Mutating a minibinder against a bacterial beta-1,4-mannooligosaccharide phosphorylase

Target sequence: MPNSTPTDESPNGASFITPSGDLKTKSSAPGQVSGVQIPWQQRPAGSSDIVWRHTTNPVIGRQPIPNVLGIYNSAVVPYGDGFAGVFRLEDRTRFPRLHTGWSENGVDWHIEPKPVVFETNADETLDSKPAAVADYAYDPRVCWIDDRYYVTWCGGHNGPTISIATTTDFETFTRLENAFLPFNRNGVLFPRKIDGKYMMLSRPSDDGHTPFGDIFLSQSPDMCHWGKHREVMRRGGDEQGIWWQRTKIGAGPIPIETDEGWLMIFHGVMDTCNGFVYHMGSALLDLEQPWKVIARCSQILLAPEADYEVYGHVPNVVFPVAALCDQEKDQLAVYYGAADTSTCLAYAHLSELVNYTKENSVVF

Starting binder: SSSSSLSEEEEAELEALIEEAGILLSRLFKAIESGDFSSSSSSFSGLSLGDLVDVYNEAREAALEAETPEEMRRIIEVLRRFF

Folding the sequences together gives this model.
């Protein structure tokens, strides 16, 4: 006799022990709070900003542990009674590796001094060039799906692609196969299966001969076989009124499920005579067919303006990568990398951001 | 760093050189990642991708271990040839 798997009836459909020894609370599905208070600050008095900065940014400065010169573009999720994360750290040579961390409040972080060790993909190393830049890892995202966390990041022996691992405790990580061929970056899973499939946003590119980089979506029955590739969103241009997205775009946080669509927070990049400028943007994707954009905000949500965003290893960068959402309180906290140097927070009211995205959309 | 003792001035110089080397190493890493190193610049003339990655890895390991300004300056001289 087949057994039905409990679905939404069990608050802990699968249980695991956190580092604190507590059972995981209810699912961290998009737009849901796991019973912890997310970081939050009120919009400044007299401001009409849709997205506003944490008052004491950066929340993590460039040297959280000895011999590190940057911590940025990092992922945060609810975990136990607080928060866990996977962070991009760079040593004195600016070589990127991933480290775990945790926080009680999402603002004050403990960063583990030793990088995460992932098993080398044996098939990749058998075929790889022996001189490849091995074991680099950057720009992680973390997503709870069903009964475990999935970590995606950019790495690979044969050039950058989307690597995947699973964990339940942020101590032991089980490596899966890389999702795609090089070159690809900004792999972002959806926090649940859609039409029975895992879904991932990515930003494919080439090695530099053509303009890059548009957002694509791929699906998988098993997290190991990716196909049915679809274009989601092309980089913008002056003729579309979205000039600040003309060089490349990439998905940021795990998409947030709302009644009106998947809220996709992303970065948009323009080139200037002084280099690239990275901005925060938003779009809404169809709930059933998430490759369909139903709204694309023409307005910049956050541009590099604060000193810690303007000055750093790479100037003029706002790079969103994680978001925590409390839909009952209408609160959104967005973690972003600043100037390839530090980790920052910004806030929004979820309903305001969704409405702003629709009201300023270049998509009909 | 077990046998080295630096003056305050030398420590400040080393910190500045570490920052400069980090910028150069970051640029070279990105060029290797993208495959965009076959420009008309003479800095890459005649190197295979494998040779370039070997030079990068050797320079990075040396920079991690450098304990004096002189050591770091030598590494920077090598790295500057690529740019």
């Amino acid at each position: 006799m087949p057994n039905s798997t409990p679905t939404d009836e069990s608050p802990n459909g699968a249980s695991f022990i956190t580092p604190s020894g507590d059972l995981k609370t209810k699912s961290s599905a998009p737009g849901q709070v796991s019973g912890v208070q997310i970081p939050w600050q009120q919009r400044p008095a007299g401001s009409s900003d849709i997205v506003w900065r944490h008052t004491t940014n950066p929340v993590i400065g460039r040297q959280p542990i000895p011999n590190v010169l940057g911590i940025y573009n990092s992922a945060v999720v609810p975990y136990g009674d607080g928060f866990a994360g996977v962070f991009r750290l760079e040593d004195r040579t600016r070589f990127p590796r991933l480290h775990t961390g945790w926080s009680e409040n999402g603002v004050d972080w403990h960063i583990e001094p030793k990088p995460v060790v992932f098993e080398t993909n044996a098939d990749e190393t058998l075929d790889s060039k022996p001189a490849a830049v091995a074991d680099y890892a950057y720009d992680p995202r973390v997503c709870w799906i069903d009964d475990r966390y999935y970590v995606t990041w950019c790495g690979g022996h044969n050039g950058p692609t989307i690597s995947i691992a699973t964990t339940t405790d942020f101590e032991t990580f089980t490596r899966l196969e890389n999702a795609f061929l090089p070159f690809n970056r900004n792999g972002v899973l959806f926090p649940r299966k859609i039409d029975g499939k895992y879904m991932m946003l990515s930003r494919p590119s080439d090695d530099g001969h053509t303009p890059f980089g548009d957002i694509f979506l791929s699906q998988s029955p098993d997290m190991c076989h990716w196909g049915k590739h679809r274009e989601v969103m092309r980089r913008g241009g002056d003729e579309q009124g979205i000039w600040w997205q003309r060089t490349k775009i990439g998905a940021g946080p795990i998409p947030i499920e709302t009644d009106e669509g998947w809220l996709m927070i992303f970065h948009g990049v323009m080139d200037t005579c002084n280099g690239f400028v990275y901005h925060m943007g938003s779009a809404l994707l169809d709930l059933e067919q998430p490759w369909k954009v139903i709204a694309r905000c023409s307005q910049i949500l956050l541009a590099p303006e604060a000193d810690y965003e303007v000055y750093g290893h790479v100037p003029n960068v706002v790079f969103p990568v994680a978001a925590l959402c409390d839909q009952e309180k209408d609160q959104l906290a967005v973690y972003y990398g600043a100037a390839d140097t530090s980790t920052c927070l910004a806030y929004a009211h979820l309903s305001e951001l969704v409405n702003y995205t629709k009201e300023n959309s270049v998509v009909f | 760093s077990s046998s080295s003792s630096l003056s305050e001035e030398e420590e400040a110089e080393l910190e500045a050189l570490i920052e400069e080397a980090g910028i150069l190493l970051s640029r070279l890493f990105k060029a290797i990642e993208s495959g965009d190193f076959s420009s008309s610049s003479s800095s890459f003339s005649g190197l295979s991708l494998g040779d370039l990655v070997d030079v990068y890895n050797e320079a990075r390991e040396a920079a991690l271990e450098a304990e004096t300004p002189e050591e770091m300056r030598r590494i920077i001289e090598v790295l500057r040839r690529f740019f």

Every structure and binding outcome here is predicted, and none has been measured.

1. E33N/R60N/L64N changes the starting binder, our first working design. E33 hydrogen-bonds to target Y138 and forms a salt bridge with R185, R60 packs against target T93 and F95, and L64 against target D91, R92 and T93. Against the working design, predicted binding is judged far worse, with no reliable pose. Short, neutral asparagines probably cannot replace the charge and packing removed.

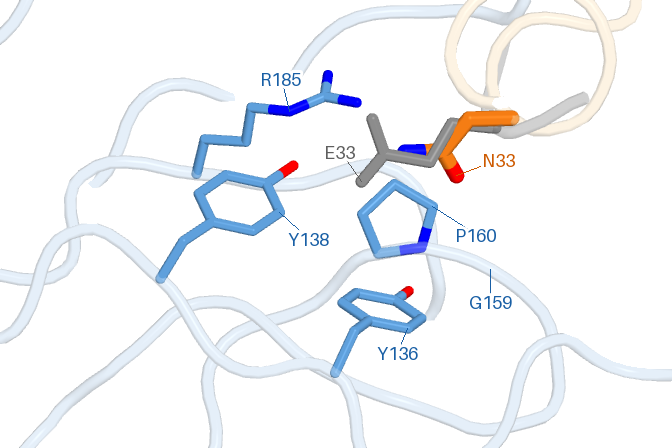
E33N, overlaid on the earlier pose near target Y138 and R185, with the old side chain gray, the new one orange and target residues blue. Here and below, any dashes link polar atoms that lie close in one sampled model; the text goes by what most predictions agree on, which may be fewer bonds.

2. I18F/V53K replaces side chains resting on target R92 and A132, respectively. Binding-wise, the model finds this candidate severely impaired. F18 reaches target R92 and T93, and K53 meets V133, but binder E19 loses its salt bridge to target R62, and binder L64 and A66 lose contacts with R92. The bulkier residues may displace their neighbors.

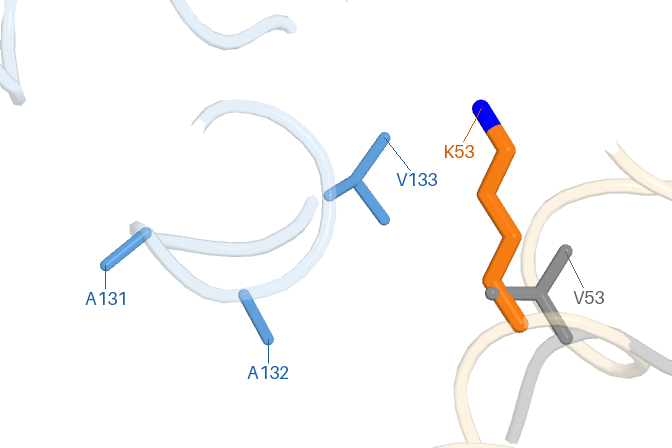
V53K beside target A131, A132 and V133.

3. G22E/L25T/N57W alters a glycine grazing target R92–R94 and H313, a leucine packed on target T93, and an asparagine brushing target A132 and V133. The prediction is a much worse binder. The pose changes: W57 lies along target V133–Y136 and hydrogen-bonds to the H157 backbone, while T25 has no lasting contact. New contacts need not compensate for a disturbed fit.

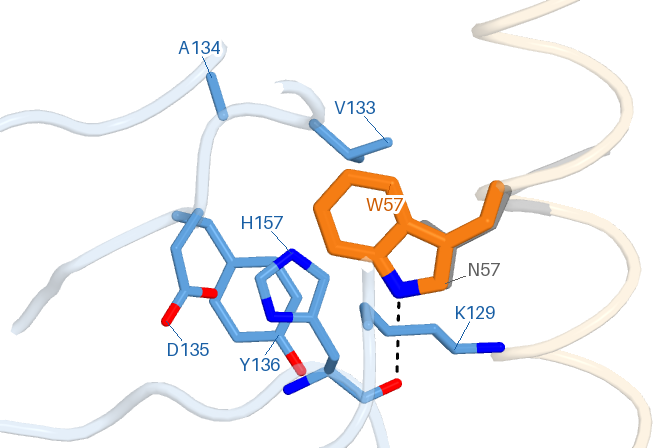
N57W near target V133–Y136 and H157, with the old binder overlaid on the new pose.

4. I18Y/S26T/M72Q changes I18 on target R92, M72 at that arginine's fringe, and S26, which packs on target R94 and hydrogen-bonds to H313. The computed call on binding is strongly unfavorable. No dependable pose emerges, so crowding by the tyrosine ring or threonine's extra methyl is only a guess.

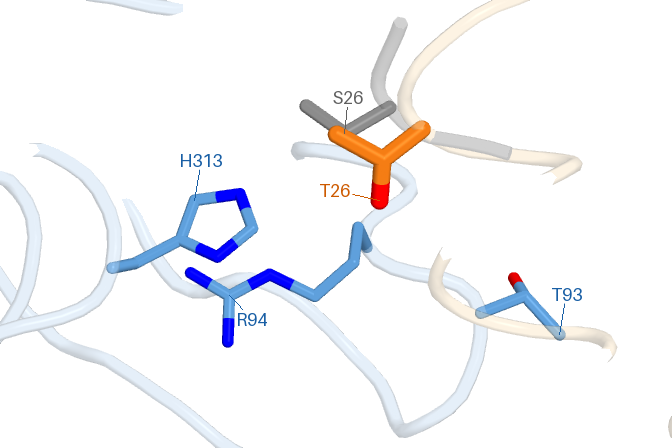
S26T beside target T93, R94 and H313.

5. F29Y/L49V alters a ring packed against target F95, V133 and Y136, and a leucine without steady target contact. Compared with the working design, this candidate shows a large loss of predicted affinity and cannot be placed confidently. The added hydroxyl may suit this largely hydrophobic patch poorly, though L49V could instead weaken the binder's fold.

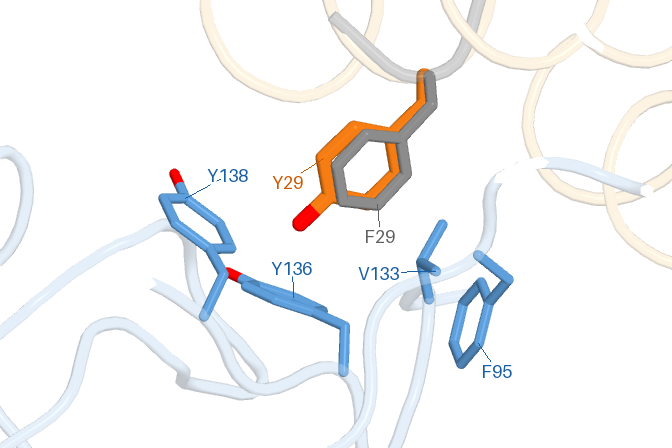
F29Y, overlaid on the earlier pose among target F95, V133, Y136 and Y138.

6. E19K/L25H/N57T changes the salt-bridge partner of target R62, the leucine on target T93, and the asparagine near target A132. The computed result is weaker binding. H25 still packs on T93 and T57 skims A132, but K19 finds no stable partner. Binder E33 also trades target Y138 and R185 for Y136. Losing both salt bridges is a plausible cause.

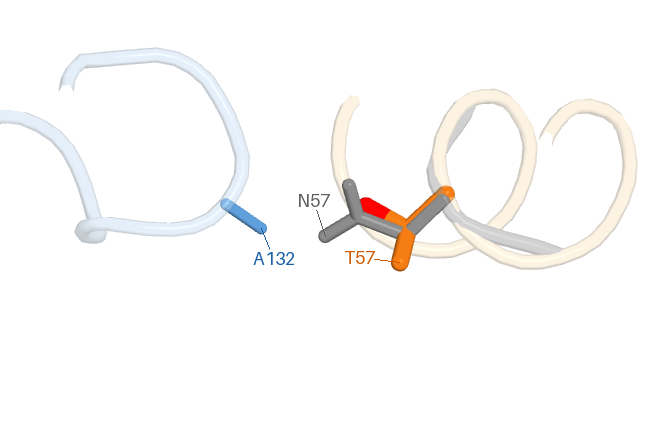
N57T near target A132, with the old binder overlaid on the new pose.

7. S34H/R60V replaces a serine just within reach of target F183 and D207, and the arginine lying on target T93 and F95. Modelled binding is judged far worse, and the binder's position is uncertain. Valine probably lacks arginine's reach, and histidine may be too large for its site.

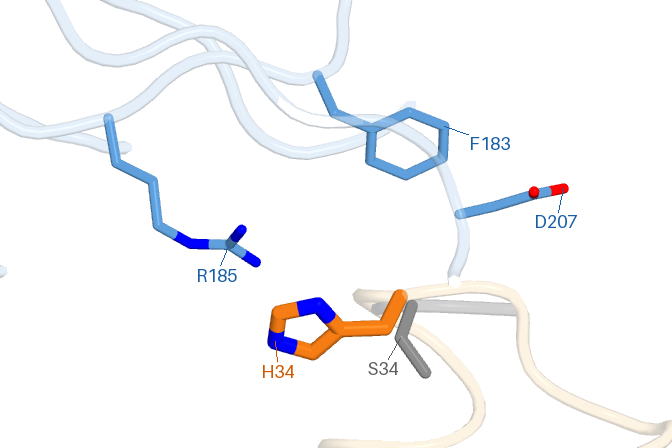
S34H, overlaid on the earlier pose near target F183, R185 and D207.

8. E11R/S40L changes a first-helix residue and a loop residue, neither in steady contact with the target. Binding-wise, the candidate is predicted to be improved, and it becomes the working design. Both new side chains also stay clear. Binder E33 gains packing on target Y136 and binder V53 on target P130, while binder F29 and Y56 leave target V133. These shifts do not clearly explain the gain.

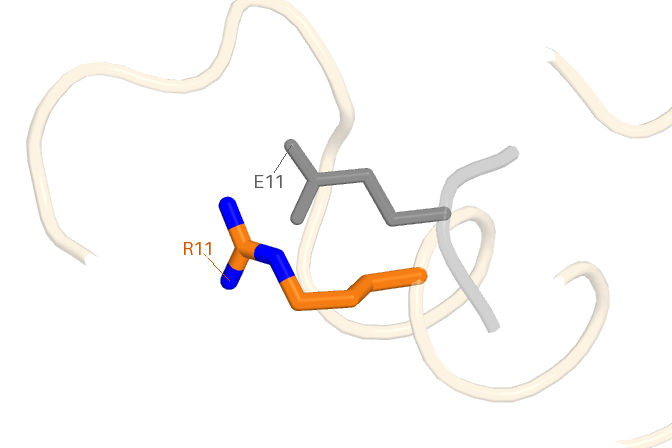
E11R, with no target residue close enough to draw.

9. S34L/A66D alters the serine bordering target F183 and D207, and a loop alanine whose backbone hydrogen-bonds to target R92. The model labels it a much worse binder and offers no trustworthy pose. Both enlargements of S34 have now fared badly, suggesting limited room, although each came with another interface mutation.

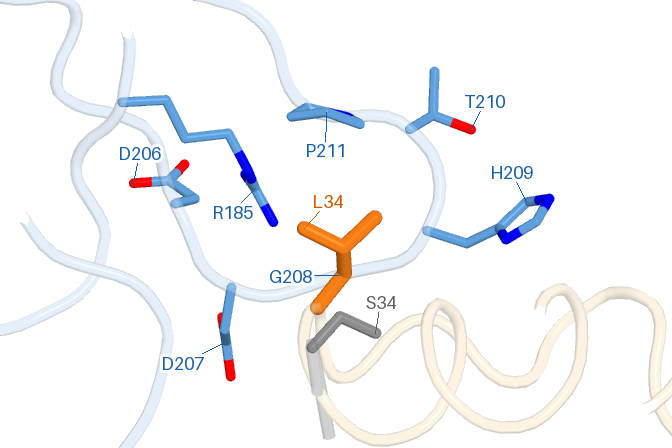
S34L, overlaid on the earlier pose near target R185 and D206–P211.

10. D36N/S38L changes two loop residues with no persistent target contact. The predicted effect on binding is neutral, and the working design stays. N36 grazes target D207 and L38 remains free, which may explain the tolerance. Binder V53 regains packing on target A132 and L64 a backbone hydrogen bond to target R92, without evident benefit.

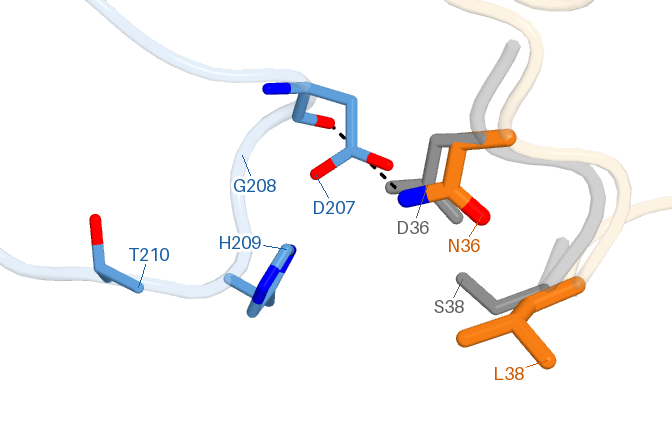
D36N and S38L near target D207–T210.

11. S3A/L25F/F37L alters the leucine on target T93 and two loop residues that make no regular target contact. Relative to the working design, it shows a gain in predicted affinity, and all three mutations are carried forward. F25 still packs on T93. Binder I18 adds target L69 and L64 recovers its backbone bond to target R92, while binder S26 stops packing on target R94. A large nonpolar ring may cover T93 better, but the loop mutations could also contribute.

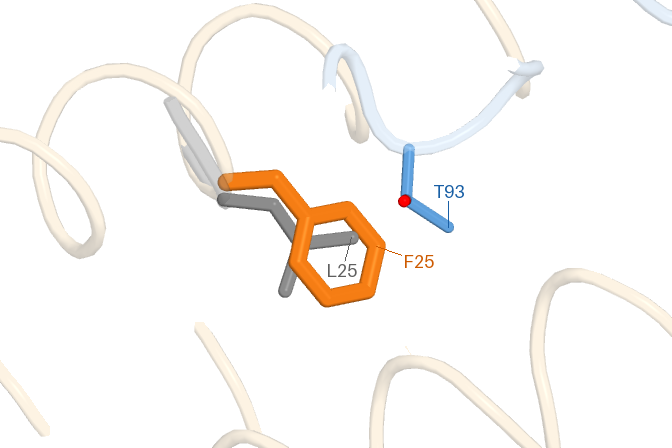
L25F beside target T93.

12. E19Y/F29I replaces the glutamate paired with target R62 and the ring now contacting target F95, P96, Y136 and Y138. Computed binding is much weaker. Y19 only brushes target G312 and H313, while I29 packs on target R94 and F95 without holding either tyrosine. Losing the salt bridge and the broad aromatic contact probably both matter.

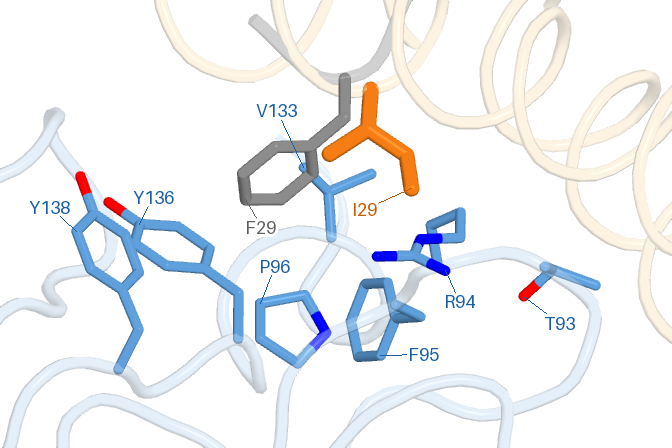
F29I among target T93–P96, V133, Y136 and Y138.

13. E33K/Y56M/R60E changes E33, bonded to target Y138 and R185, Y56, which skims target F95, and R60, packed on target T93 and F95 near the like-charged R97. Predicted binding is judged far worse, with no convincing pose. K33 would probably repel R185, and any attraction between E60 and R97 is not enough to rescue the candidate.

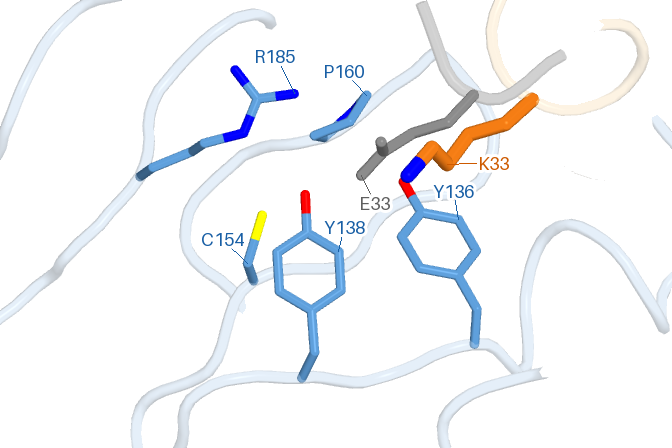
E33K near target Y136, Y138, P160 and R185.

14. F25D/L64V alters the ring on target T93 and the leucine that packs on target D91 and T93 and bonds through its backbone to R92. Binding-wise, the prediction is heavily impaired, and the placement is unreliable. Both mutations shrink the nonpolar surface available to cover T93, a likely cost.

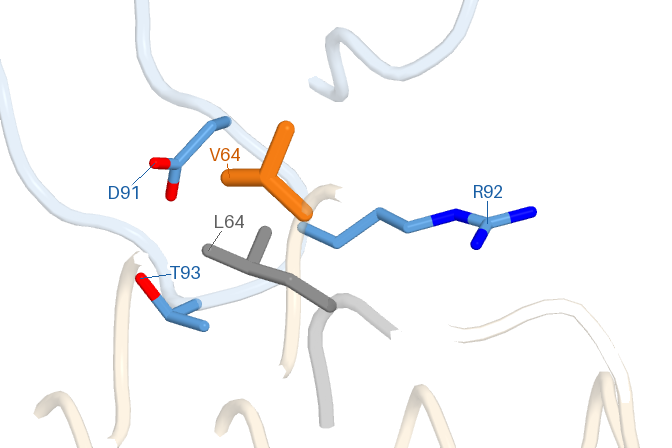
L64V beside target D91, R92 and T93.

15. I18M/S26E replaces the isoleucine on target L69 and R92 and the serine hydrogen-bonded to target H313. The prediction is a worse binder. M18 keeps R92 but loses L69. E26 keeps the H313 bond and packs on target R94 and H313, yet sits near target E90. Charge repulsion and the lost L69 contact may outweigh the added packing.

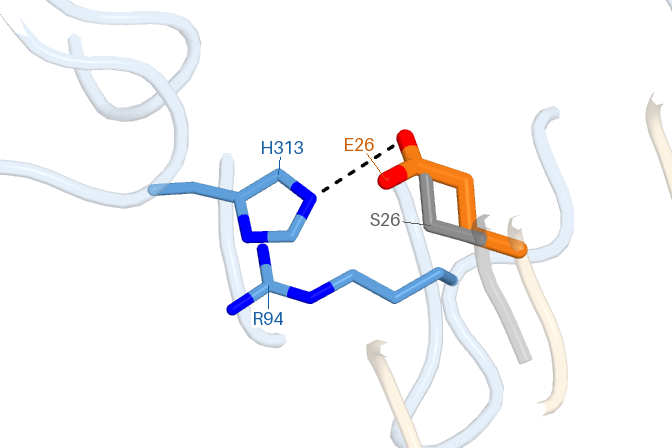
S26E beside target R94 and H313.

16. I18N/S26Y/L64P changes I18 on target L69 and R92, S26 at target H313, and L64 along target D91–T93. The modelled effect on binding is unfavorable. N18 hydrogen-bonds to target N67 and R92 but leaves L69, Y26 packs on target R94 and H313 without the hydrogen bond, and P64 makes only glancing contact. The new polar bonds apparently do not repay these losses, and proline may also strain the second helix.

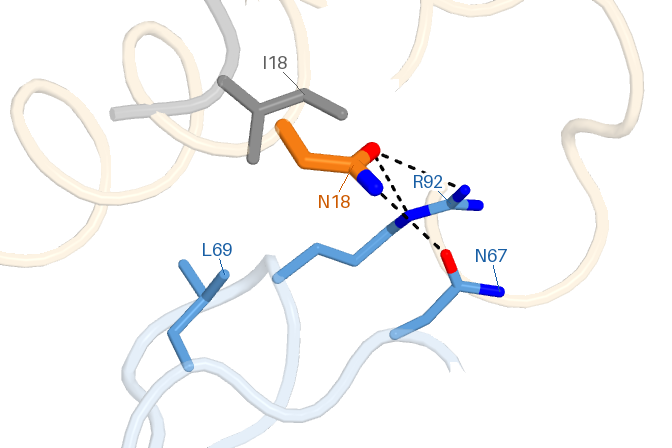
I18N near target N67, L69 and R92.

The best design overall is candidate 11, carrying S3A/E11R/L25F/F37L/S40L. It has a confidently modelled interface and is predicted to bind better than the starting binder.

Final binder: SSASSLSEEERAELEALIEEAGILFSRLFKAIESGDLSSLSSSFSGLSLGDLVDVYNEAREAALEAETPEEMRRIIEVLRRFF

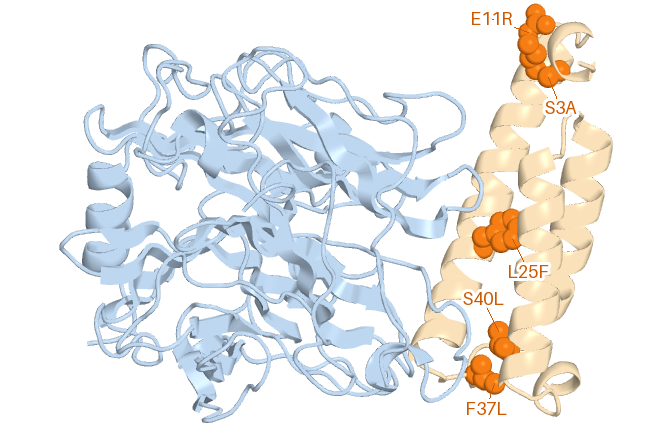
The final complex, with the target pale blue, the binder pale orange and side chains that differ from the start as orange spheres.

Since mutations always came in groups, each position's preference is an inference. The predictions favor nonpolar cover around the target's D91–T93 stretch: isoleucine at binder position 18 against target L69 and R92, phenylalanine at 25 against T93, and leucine at 64 against D91 and T93. The backbones of binder A63, L64 and A66 hydrogen-bond to target R92.

Further along, they favor phenylalanine at binder position 29 against target F95, P96, Y136 and Y138, and glutamates at 19 and 33 to pair with target R62 and R185. Serine at binder position 26 supplies a compact hydrogen-bond partner for target H313, and the long arginine at 60 packs on target T93 and F95 despite nearby R97.

The predictions disfavor removing or reversing those charges, enlarging binder positions 26 or 34, putting polar residues at 25, and shortening 64. Mutations away from the target are better tolerated and appear in both improved candidates, though the contacts do not reveal their role.